The target is a DUF551 domain-containing protein, or possibly one domain of it: MSEWISLKKERPGDEHDGRYLIIYTWSSARLNFIVEADIWLGSQFEFWGDKVSHWMLLPEPPDA

The starting binder is an antibody Fv: VH: QVQLVQSGAEVKKPGSSVKVSCKASGGYYYLFVISWVRQAPGQGLEYLGWISFLSGDTKYNEKFKGRVTITADKSTSTAYMELSSLRSEDTAVYYCARSMLFHDGKFSSLYWGQGTMVTVSS VL: DVVMTQSPLSLPVTLGQPASISCRSSQSLLDDDGITLLYWFQQRPGQSPRRLIYKVSNRYSGVPDRFSGSGSGTDFTLKISRVEAEDVGVYYCMQGLQTPLTFGQGTKLEIK

Structure prediction before any mutation:
């Protein structure tokens, strides 16, 4: 399992374009950081965009 | 890379049913919801409903209450939309589209399949 | 349901000239995390819709930079700075804030 990767240090590679990653992001609605899946679009995450600080690889699902 | 491939065109008689398939390939399809949208000839887009591959949860547009059934088969990565009691006004292209459903019921944009023409005629 | 209203519904444009399409929602599309869930699609003749703009102003990969989106709250605009022949088609806005997902009526862009 990979650890959290800071977007300031390393962006997802091209192999992740259009794919889900696990992200660490700030939620104003919850007044806390949250962990969620989001789609990497090559320049930013589709939903959370610039609110994302860290990413990691999506684990295999518990039931395939 | 990720694709949605739909079943072929159908010609149906009024009162019958049609079942359109939508096979998802590539990536982590189990995180997607599959939405169904139709477009009558020369008309705009009309939302039918969605299904989650992960949970099996569905939601339908009330306009189609009782006529639409959306299902999914995880083992084949395929979603289905069945529309019953067909009428001539159900003639349309039926699209599946994938998106992500986020917290509080919010959606990402739609990535569209190629569409399936369903013609209902006497 | 959130009602999405586009204008104009028909947009004839001379090649090389700008085009502007308006989309209005019956309620704000800004969510409680500060994200505005407004999307644009392009449907070329005989094709399925393709993604154009997400979250008001962000282009998907492969979308030319002559396309731009703007707006906030309930008022949104798609602009094409210099219309090309390949831009012919119908443009739809969509809201992603709540189900049922709803679309504008479409704007048919054609070359004069």
């Amino acid at each position: 399992m990979s650890e959290w990767i800071s977007l300031k240090k390393e962006r997802p590679g091209d192999e992740h374009d259009g794919r889900y990653l696990i992200i660490y992001t700030w939620s104003s609605a919850r007044l806390n950081f949250i962990v969620e899946a989001d789609i990497w679009l090559g320049s930013q995450f589709e939903f959370w965009g610039d609110k994302v600080s860290h990413w990691m690889l999506l684990p295999e699902p518990p039931d395939a | 890379q990720v694709q949605l491939v739909q079943s072929g065109a159908e010609v149906k008689k009024p009162g019958s049913s049609v079942k359109v398939s939508c096979k998802a390939s590539g990536g982590y399809y189990y995180l997607f919801v599959i939405s169904w949208v139709r477009q009558a000839p020369g008309q705009g887009l009309e939302y039918l409903g969605w299904i989650s591959f992960l949970s099996g949860d569905t939601k339908y547009n009330e306009k189609f209450k009782g006529r639409v059934t959306i299902t999914a088969d995880k083992s084949t990565s395929t979603a289905y939309m069945e529309l019953s009691s067909l009428r001539s006004e159900d003639t349309a292209v039926y699209y599946c589209a994938r998106s992500m459903l986020f917290h509080d019921g919010k959606f990402s944009s739609l990535y569209w399949g190629q569409g399936t023409m369903v013609t209902v005629s006497s | 349901d959130v009602v999405m209203t586009q204008s104009p519904l028909s947009l004839p444009v001379t090649l090389g000239q700008p085009a502007s399409i308006s989309c209005r929602s019956s309620q704000s599309l800004l969510d409680d995390d500060g994200i505005t869930l407004l999307y644009w699609f392009q449907q070329r003749p005989g094709q399925s819709p393709r993604r154009l703009i997400y979250k008001v102003s962000n282009r998907y990969s492969g979308v030319p930079d002559r396309f731009s989106g703007s707006g906030s709250g309930t008022d949104f605009t798609l602009k094409i700075s210099r219309v090309e022949a390949e831009d012919v088609g119908v443009y739809y806005c969509m809201q992603g804030l709540q189900t049922p997902l709803t679309f504008g009526q479409g704007t048919k862009l054609e070359i004069k």

The site spans target strand residues, including Tyr20 and Glu36 to Ile39, and loops around Ala29, Leu41 to Lys51, and Leu58 to Pro61. Numbering is sequential along each chain. Binder residues are marked heavy-chain or light-chain, and all others belong to the target.

All structures and binding effects here are computed, not measured. Each round modifies the incumbent, the best design so far, and only substitutions from a round that improves on it are kept.

## Round 1

Problem: Heavy-chain Ser108 grazes Glu46, while light-chain Tyr54 contacts Leu41 and Glu46 and hydrogen-bonds to Gln44. What happens with lysine in place of the serine and arginine in place of the tyrosine?

Solution: Predicted binding is greatly reduced. No reliable pose emerges, so contacts cannot explain the loss.

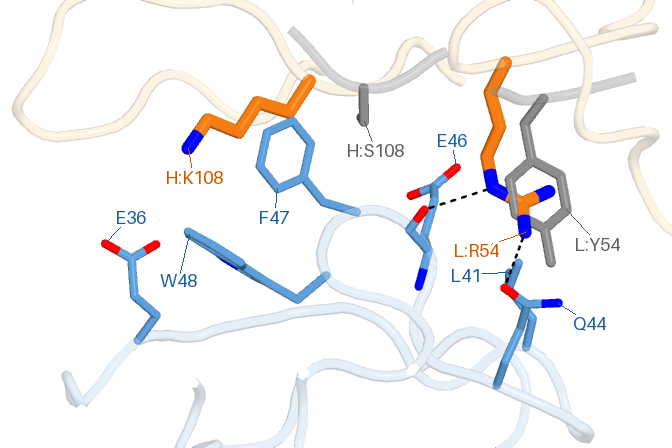
Light-chain Arg54 and heavy-chain Lys108 (orange) overlay the old side chains (gray), with target residues including Gln44 and Glu46 in blue. These views use one predicted model apiece and draw its polar contacts as dashes; the text goes by what most predictions agree on, which may be fewer bonds.

## Round 2

Problem: Heavy-chain Phe102 lies against Glu36 and Phe47, and light-chain Tyr60 touches Leu41 and hydrogen-bonds to Glu46. How do glutamate and threonine, respectively, fare in their place?

Solution: The pair underperforms in silico. Its placement is uncertain, though a carboxylate beside Glu36 could be repelled.

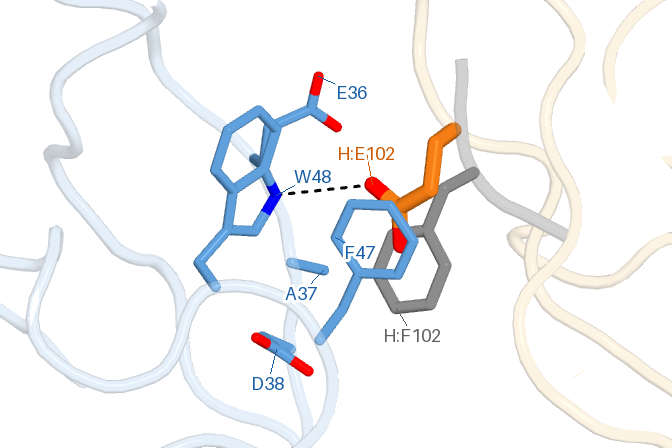
Glutamate in place of heavy-chain Phe102, with Glu36 and Phe47.

## Round 3

Problem: Light-chain Tyr54 and Tyr60 together cover Leu41, Gln44 and Glu46. What about arginine in place of the first and aspartate in place of the second?

Solution: The calculation disfavors them. The arginine touches Leu41 and bonds to the Glu46 backbone, while the aspartate hardly reaches Leu41. Heavy-chain Arg98 and light-chain Arg51 gain salt bridges to Glu46, apparently too little to repay the lost aromatic packing.

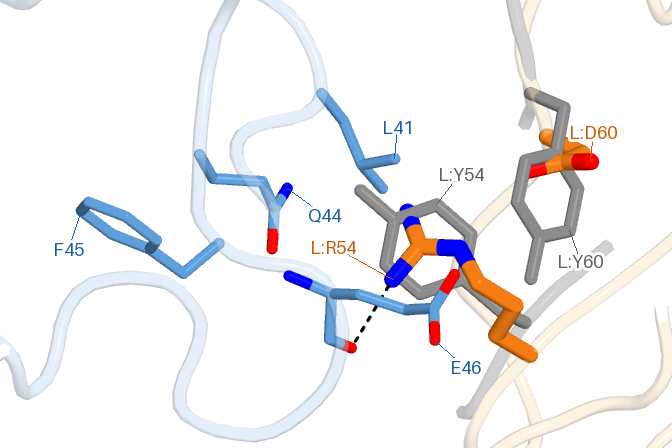
Light-chain Arg54 and Asp60 replace tyrosines near Leu41 and Glu46.

## Round 4

Problem: Light-chain Tyr54 bonds to Gln44, and light-chain Lys55 to the backbone of Glu46 and Phe47. What follows from asparagine and threonine, respectively, in their place?

Solution: They are predicted to weaken binding sharply. The complex cannot be modelled confidently, but shorter side chains may fall short of this loop.

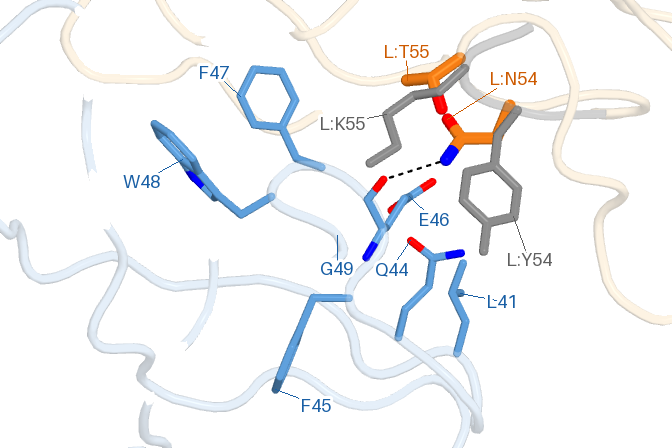
The light-chain Asn54 and Thr55 substitutions, with Gln44, Glu46 and Phe47.

## Round 5

Problem: What comes of isoleucine in place of heavy-chain Leu31, which touches Tyr20 and Leu58, and arginine in place of heavy-chain Lys106, which touches Phe47?

Solution: Predicted binding is improved, and both are kept. Isoleucine adds Ala37 to the old contacts, while arginine stays on Phe47. Different branching or a flat guanidinium group may fit better, but neither is tested alone.

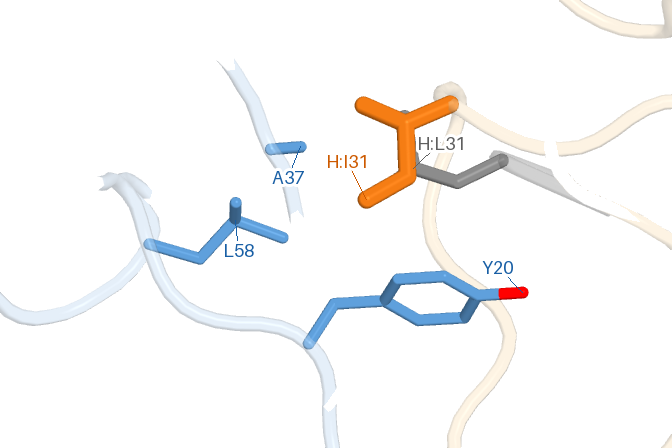
Isoleucine in place of heavy-chain Leu31, with Tyr20, Ala37 and Leu58.

## Round 6

Problem: Heavy-chain Met100 contacts Tyr20 and Ala37. Light-chain Asp33 touches Trp48 and hydrogen-bonds to Ser27, Lys51 and the backbone of Ser28 and Ala29. How do phenylalanine and glutamate, respectively, compare?

Solution: They underperform the incumbent in silico. Both retain their contacts and heavy-chain His103 gains a bond to Glu36, but light-chain Ile35 loses Trp48 and Lys51. The larger side chains may displace neighboring packing.

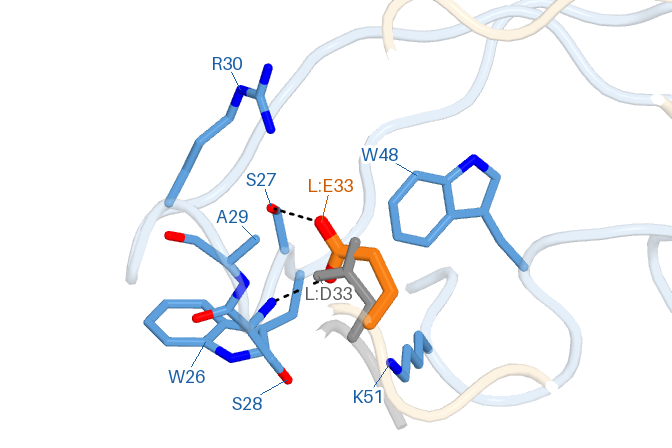
Glutamate in place of light-chain Asp33, with Ser27, Ala29 and Trp48.

## Round 7

Problem: What about histidine in place of light-chain Asp33, bonded to Ser27 through Ala29, and lysine in place of light-chain Tyr60, lying against Leu41 and Glu46?

Solution: The calculation strongly disfavors the pair and yields no dependable pose. Histidine probably cannot reproduce the carboxylate's hydrogen bonds, and losing the tyrosine may add to the cost.

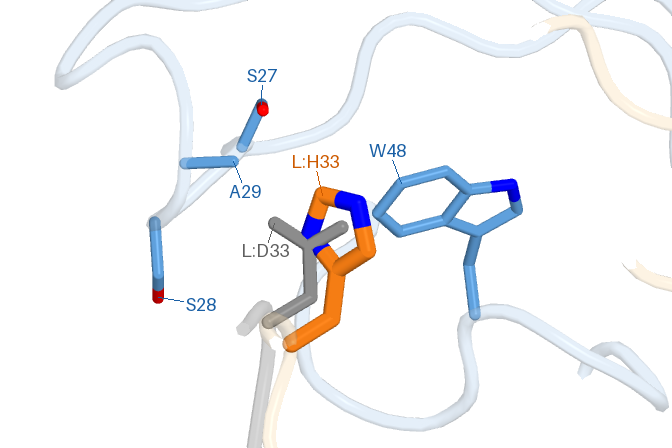
Histidine in place of light-chain Asp33, with Ser27, Ser28 and Ala29.

## Round 8

Problem: Heavy-chain Arg98 hydrogen-bonds to Tyr20. What does phenylalanine do in its place?

Solution: Predicted binding is essentially unchanged, so arginine stays. The ring packs against Tyr20, seemingly an even trade for the hydrogen bond.

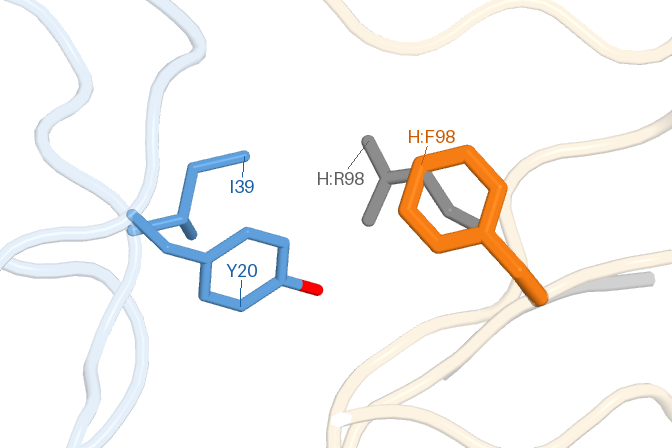
Phenylalanine in place of heavy-chain Arg98, with Tyr20 and Ile39.

## Round 9

Problem: What happens with tyrosine in place of heavy-chain Ser108, which skims Glu46, and arginine in place of light-chain Tyr60, which contacts Leu41 and Glu46?

Solution: Predicted binding falls steeply. The new tyrosine bonds to Asp38 and the Ala37 backbone and touches Phe47, and the arginine forms a salt bridge with Glu46. However, light-chain Tyr54 and Asn58 lose their bonds to Gln44, suggesting that the added contacts disturb the existing fit.

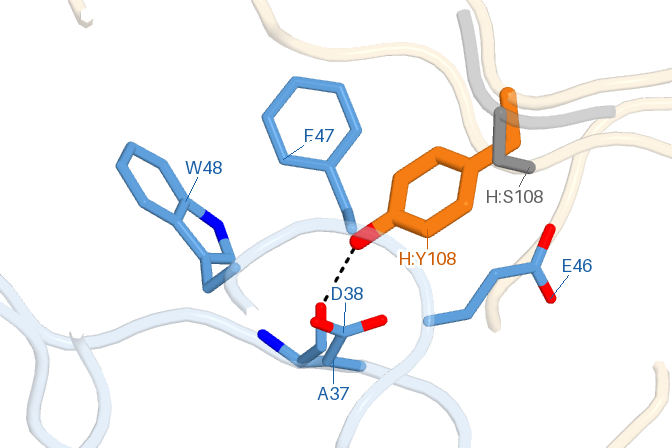
Tyrosine in place of heavy-chain Ser108, with Ala37, Asp38 and Phe47.

## Round 10

Problem: Heavy-chain Tyr30 rests on Pro61, and heavy-chain Ile31 on Tyr20, Ala37 and Leu58. How do asparagine and leucine, respectively, fare in their place?

Solution: The calculation finds little difference. Asparagine makes no lasting contact and leucine retains only Leu58. Heavy-chain Tyr29 may compensate through new bonds to the backbone of Pro59 and Glu60.

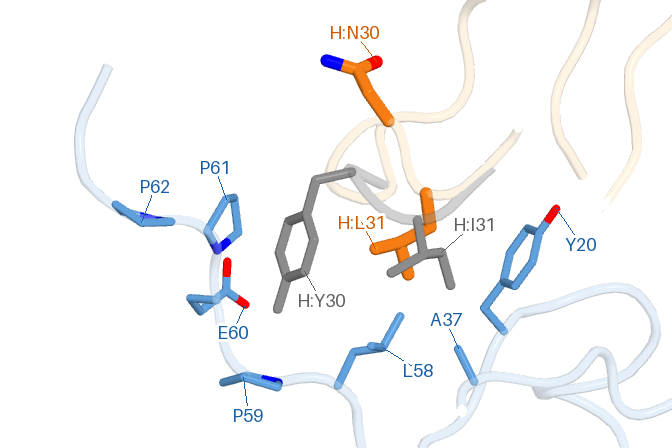
The heavy-chain Asn30 and Leu31 substitutions, with Tyr20, Leu58 and Pro61.

## Round 11

Problem: What if asparagine in place of heavy-chain Tyr30, on Pro61, comes with threonine in place of heavy-chain Ser108, which brushes Glu46?

Solution: The design roughly ties the incumbent in silico. Threonine reaches Phe47, asparagine disengages, and heavy-chain Arg98 loses its Tyr20 bond. These changes may cancel.

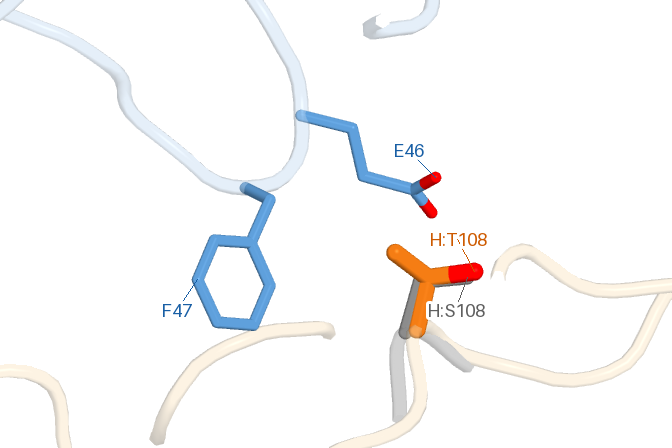
Threonine in place of heavy-chain Ser108, with Glu46 and Phe47.

## Round 12

Problem: Light-chain Leu37 sits against Phe47. What is the effect of valine in its place?

Solution: Valine outperforms leucine in silico and joins the incumbent. It still touches Phe47, so the contacts do not explain the gain. A smaller, more rigid side chain may accommodate the ring better.

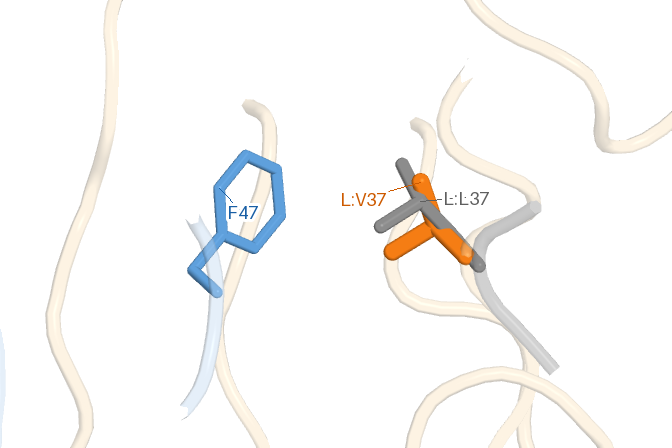
Valine in place of light-chain Leu37, with Phe47.

## Round 13

Problem: Light-chain Ile35 contacts Phe47, Trp48 and Lys51, while light-chain Tyr39 only grazes Phe47. What about leucine and histidine, respectively, in their place?

Solution: Predicted binding is greatly reduced. Leucine keeps the same partners, histidine has no stable contact, and light-chain Tyr54 stops packing against Gln44. Such modest shifts do not readily explain so large a loss.

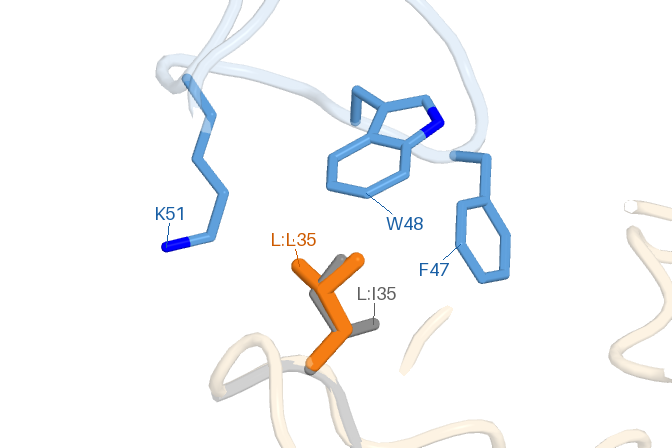
Leucine in place of light-chain Ile35, with Phe47, Trp48 and Lys51.

## Round 14

Problem: Heavy-chain Tyr30 now bonds to the Pro59 backbone as well as touching Pro61. How does leucine do in its place?

Solution: Predicted binding stays about level. Leucine does not engage the target and heavy-chain Ile31 loses Ala37. New contacts from heavy-chain Tyr29 to Pro61 and heavy-chain Tyr111 to Glu46 may offset this.

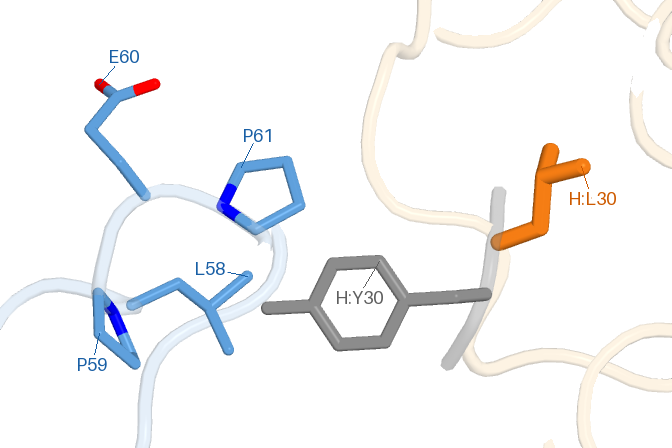
Leucine in place of heavy-chain Tyr30, with Pro59 and Pro61.

## Round 15

Problem: What comes of methionine in place of heavy-chain Phe53, which has no persistent target contact, and leucine in place of heavy-chain Met100, which touches Tyr20 and Ala37?

Solution: The pair is predicted to strengthen binding and is carried forward. Leucine keeps both partners and adds Asp38, while the new methionine remains unengaged. A branched side chain may fit these strands better, though either substitution could contribute.

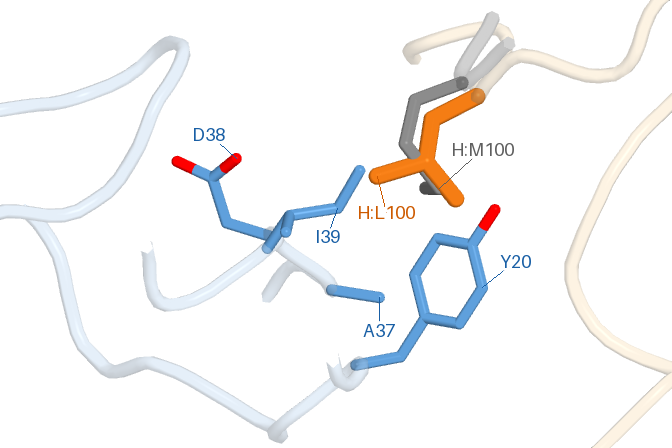
Leucine in place of heavy-chain Met100, with Tyr20, Ala37 and Asp38.

## Round 16

Problem: Heavy-chain Ile31 now touches Tyr20 and Leu58, and light-chain Ile35 touches Phe47 and Lys51. What happens with leucine and arginine, respectively, in their place?

Solution: The calculation disfavors them. Leucine adds Ala37, and arginine exchanges Lys51 for Trp48. Light-chain Asp33 loses its Lys51 bond, and light-chain Asp32 and Tyr54 lose packing against Ala29 and Gln44. A positive charge near Lys51 may unsettle this region.

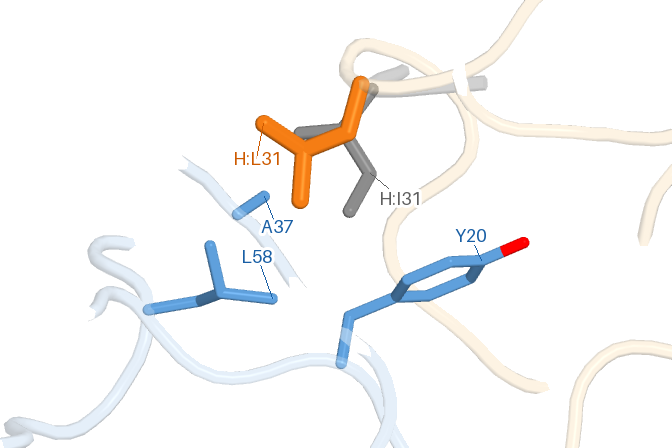
Leucine in place of heavy-chain Ile31, with Tyr20, Ala37 and Leu58.

## Round 17

Problem: What about serine in place of heavy-chain Tyr30, which contacts Pro59 and Pro61, and phenylalanine in place of heavy-chain Arg106, which lies against Phe47?

Solution: The pair underperforms badly in silico. Serine loses contact, while phenylalanine still meets Phe47. Earlier replacements of the tyrosine are tolerated, so suspicion falls on losing the arginine, although the contacts give no reason.

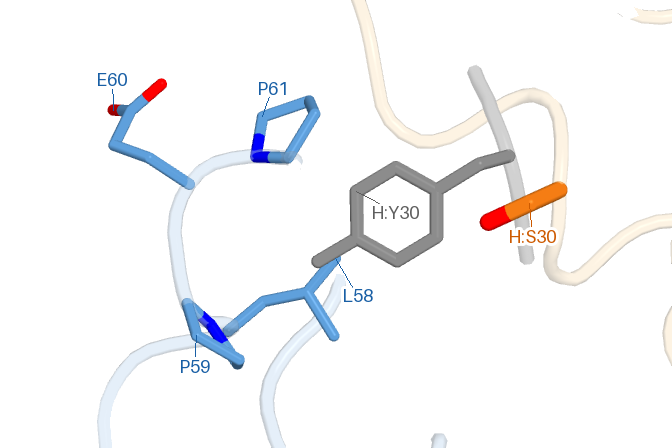
Serine in place of heavy-chain Tyr30, with Pro59 and Pro61.

## Round 18

Problem: Heavy-chain Ile31 contacts Tyr20 and Leu58, and light-chain Tyr60 contacts Leu41 and Glu46. How do methionine and arginine, respectively, fare in their place?

Solution: Predicted binding is reduced. Methionine retains only Leu58, arginine only Leu41, and light-chain Tyr54 stops packing against Gln44. Thinner contact on either chain could be responsible.

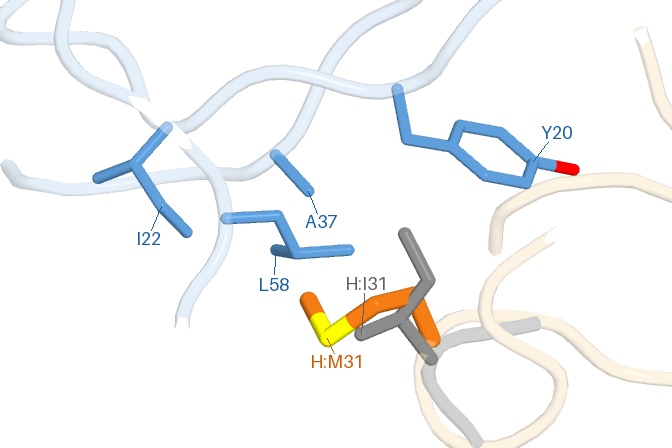
Methionine in place of heavy-chain Ile31, with Tyr20 and Leu58.

## What the predictions favor

The best design comes from round 15 and far outperforms the start in silico, with a confidently modelled interface. It carries heavy-chain Ile31, Met53, Leu100 and Arg106, plus light-chain Val37.

Its sequence is: VH: QVQLVQSGAEVKKPGSSVKVSCKASGGYYYIFVISWVRQAPGQGLEYLGWISMLSGDTKYNEKFKGRVTITADKSTSTAYMELSSLRSEDTAVYYCARSLLFHDGRFSSLYWGQGTMVTVSS VL: DVVMTQSPLSLPVTLGQPASISCRSSQSLLDDDGITVLYWFQQRPGQSPRRLIYKVSNRYSGVPDRFSGSGSGTDFTLKISRVEAEDVGVYYCMQGLQTPLTFGQGTKLEIK

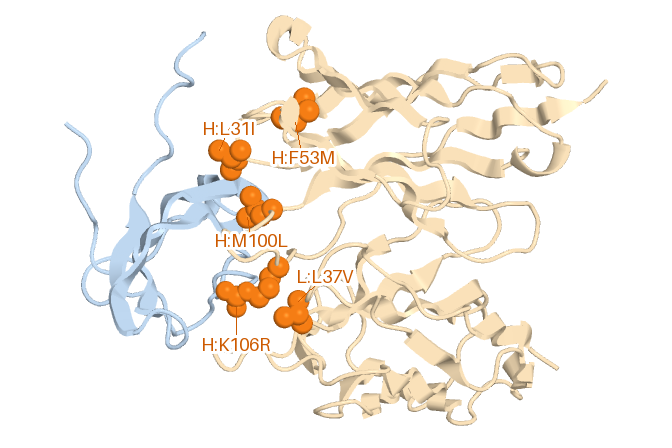
The final complex shows the target in pale blue, the binder in pale orange and the substituted side chains as orange spheres.

The predictions favor surrounding the target's Phe47 with hydrophobic side chains (heavy-chain Phe102, light-chain Ile35 and Val37) and long basic ones (heavy-chain Arg106, light-chain Lys55). Of the gains, only the valine's is isolated. The patch formed by Tyr20, Ala37 and Leu58 appears to suit branched aliphatic residues at heavy-chain positions 31 and 100. Heavy-chain position 30 is more permissive, and heavy-chain position 98 accepts phenylalanine.

They also favor keeping light-chain Asp33, whose short carboxylate bonds to Ser27 through Ala29, and light-chain Tyr54 and Tyr60, which combine ring packing with hydrogen bonds to Gln44 and Glu46. Every design replacing one of these fares worse, though always alongside a second substitution.

With the same caveat, the calculations argue against trading those tyrosines for charged or small polar residues, placing like charges near Glu36 or Lys51, and adding bulk at heavy-chain position 108. Preserving the fit along Leu41 to Phe47 appears to matter more for predicted binding than adding salt bridges to Glu46.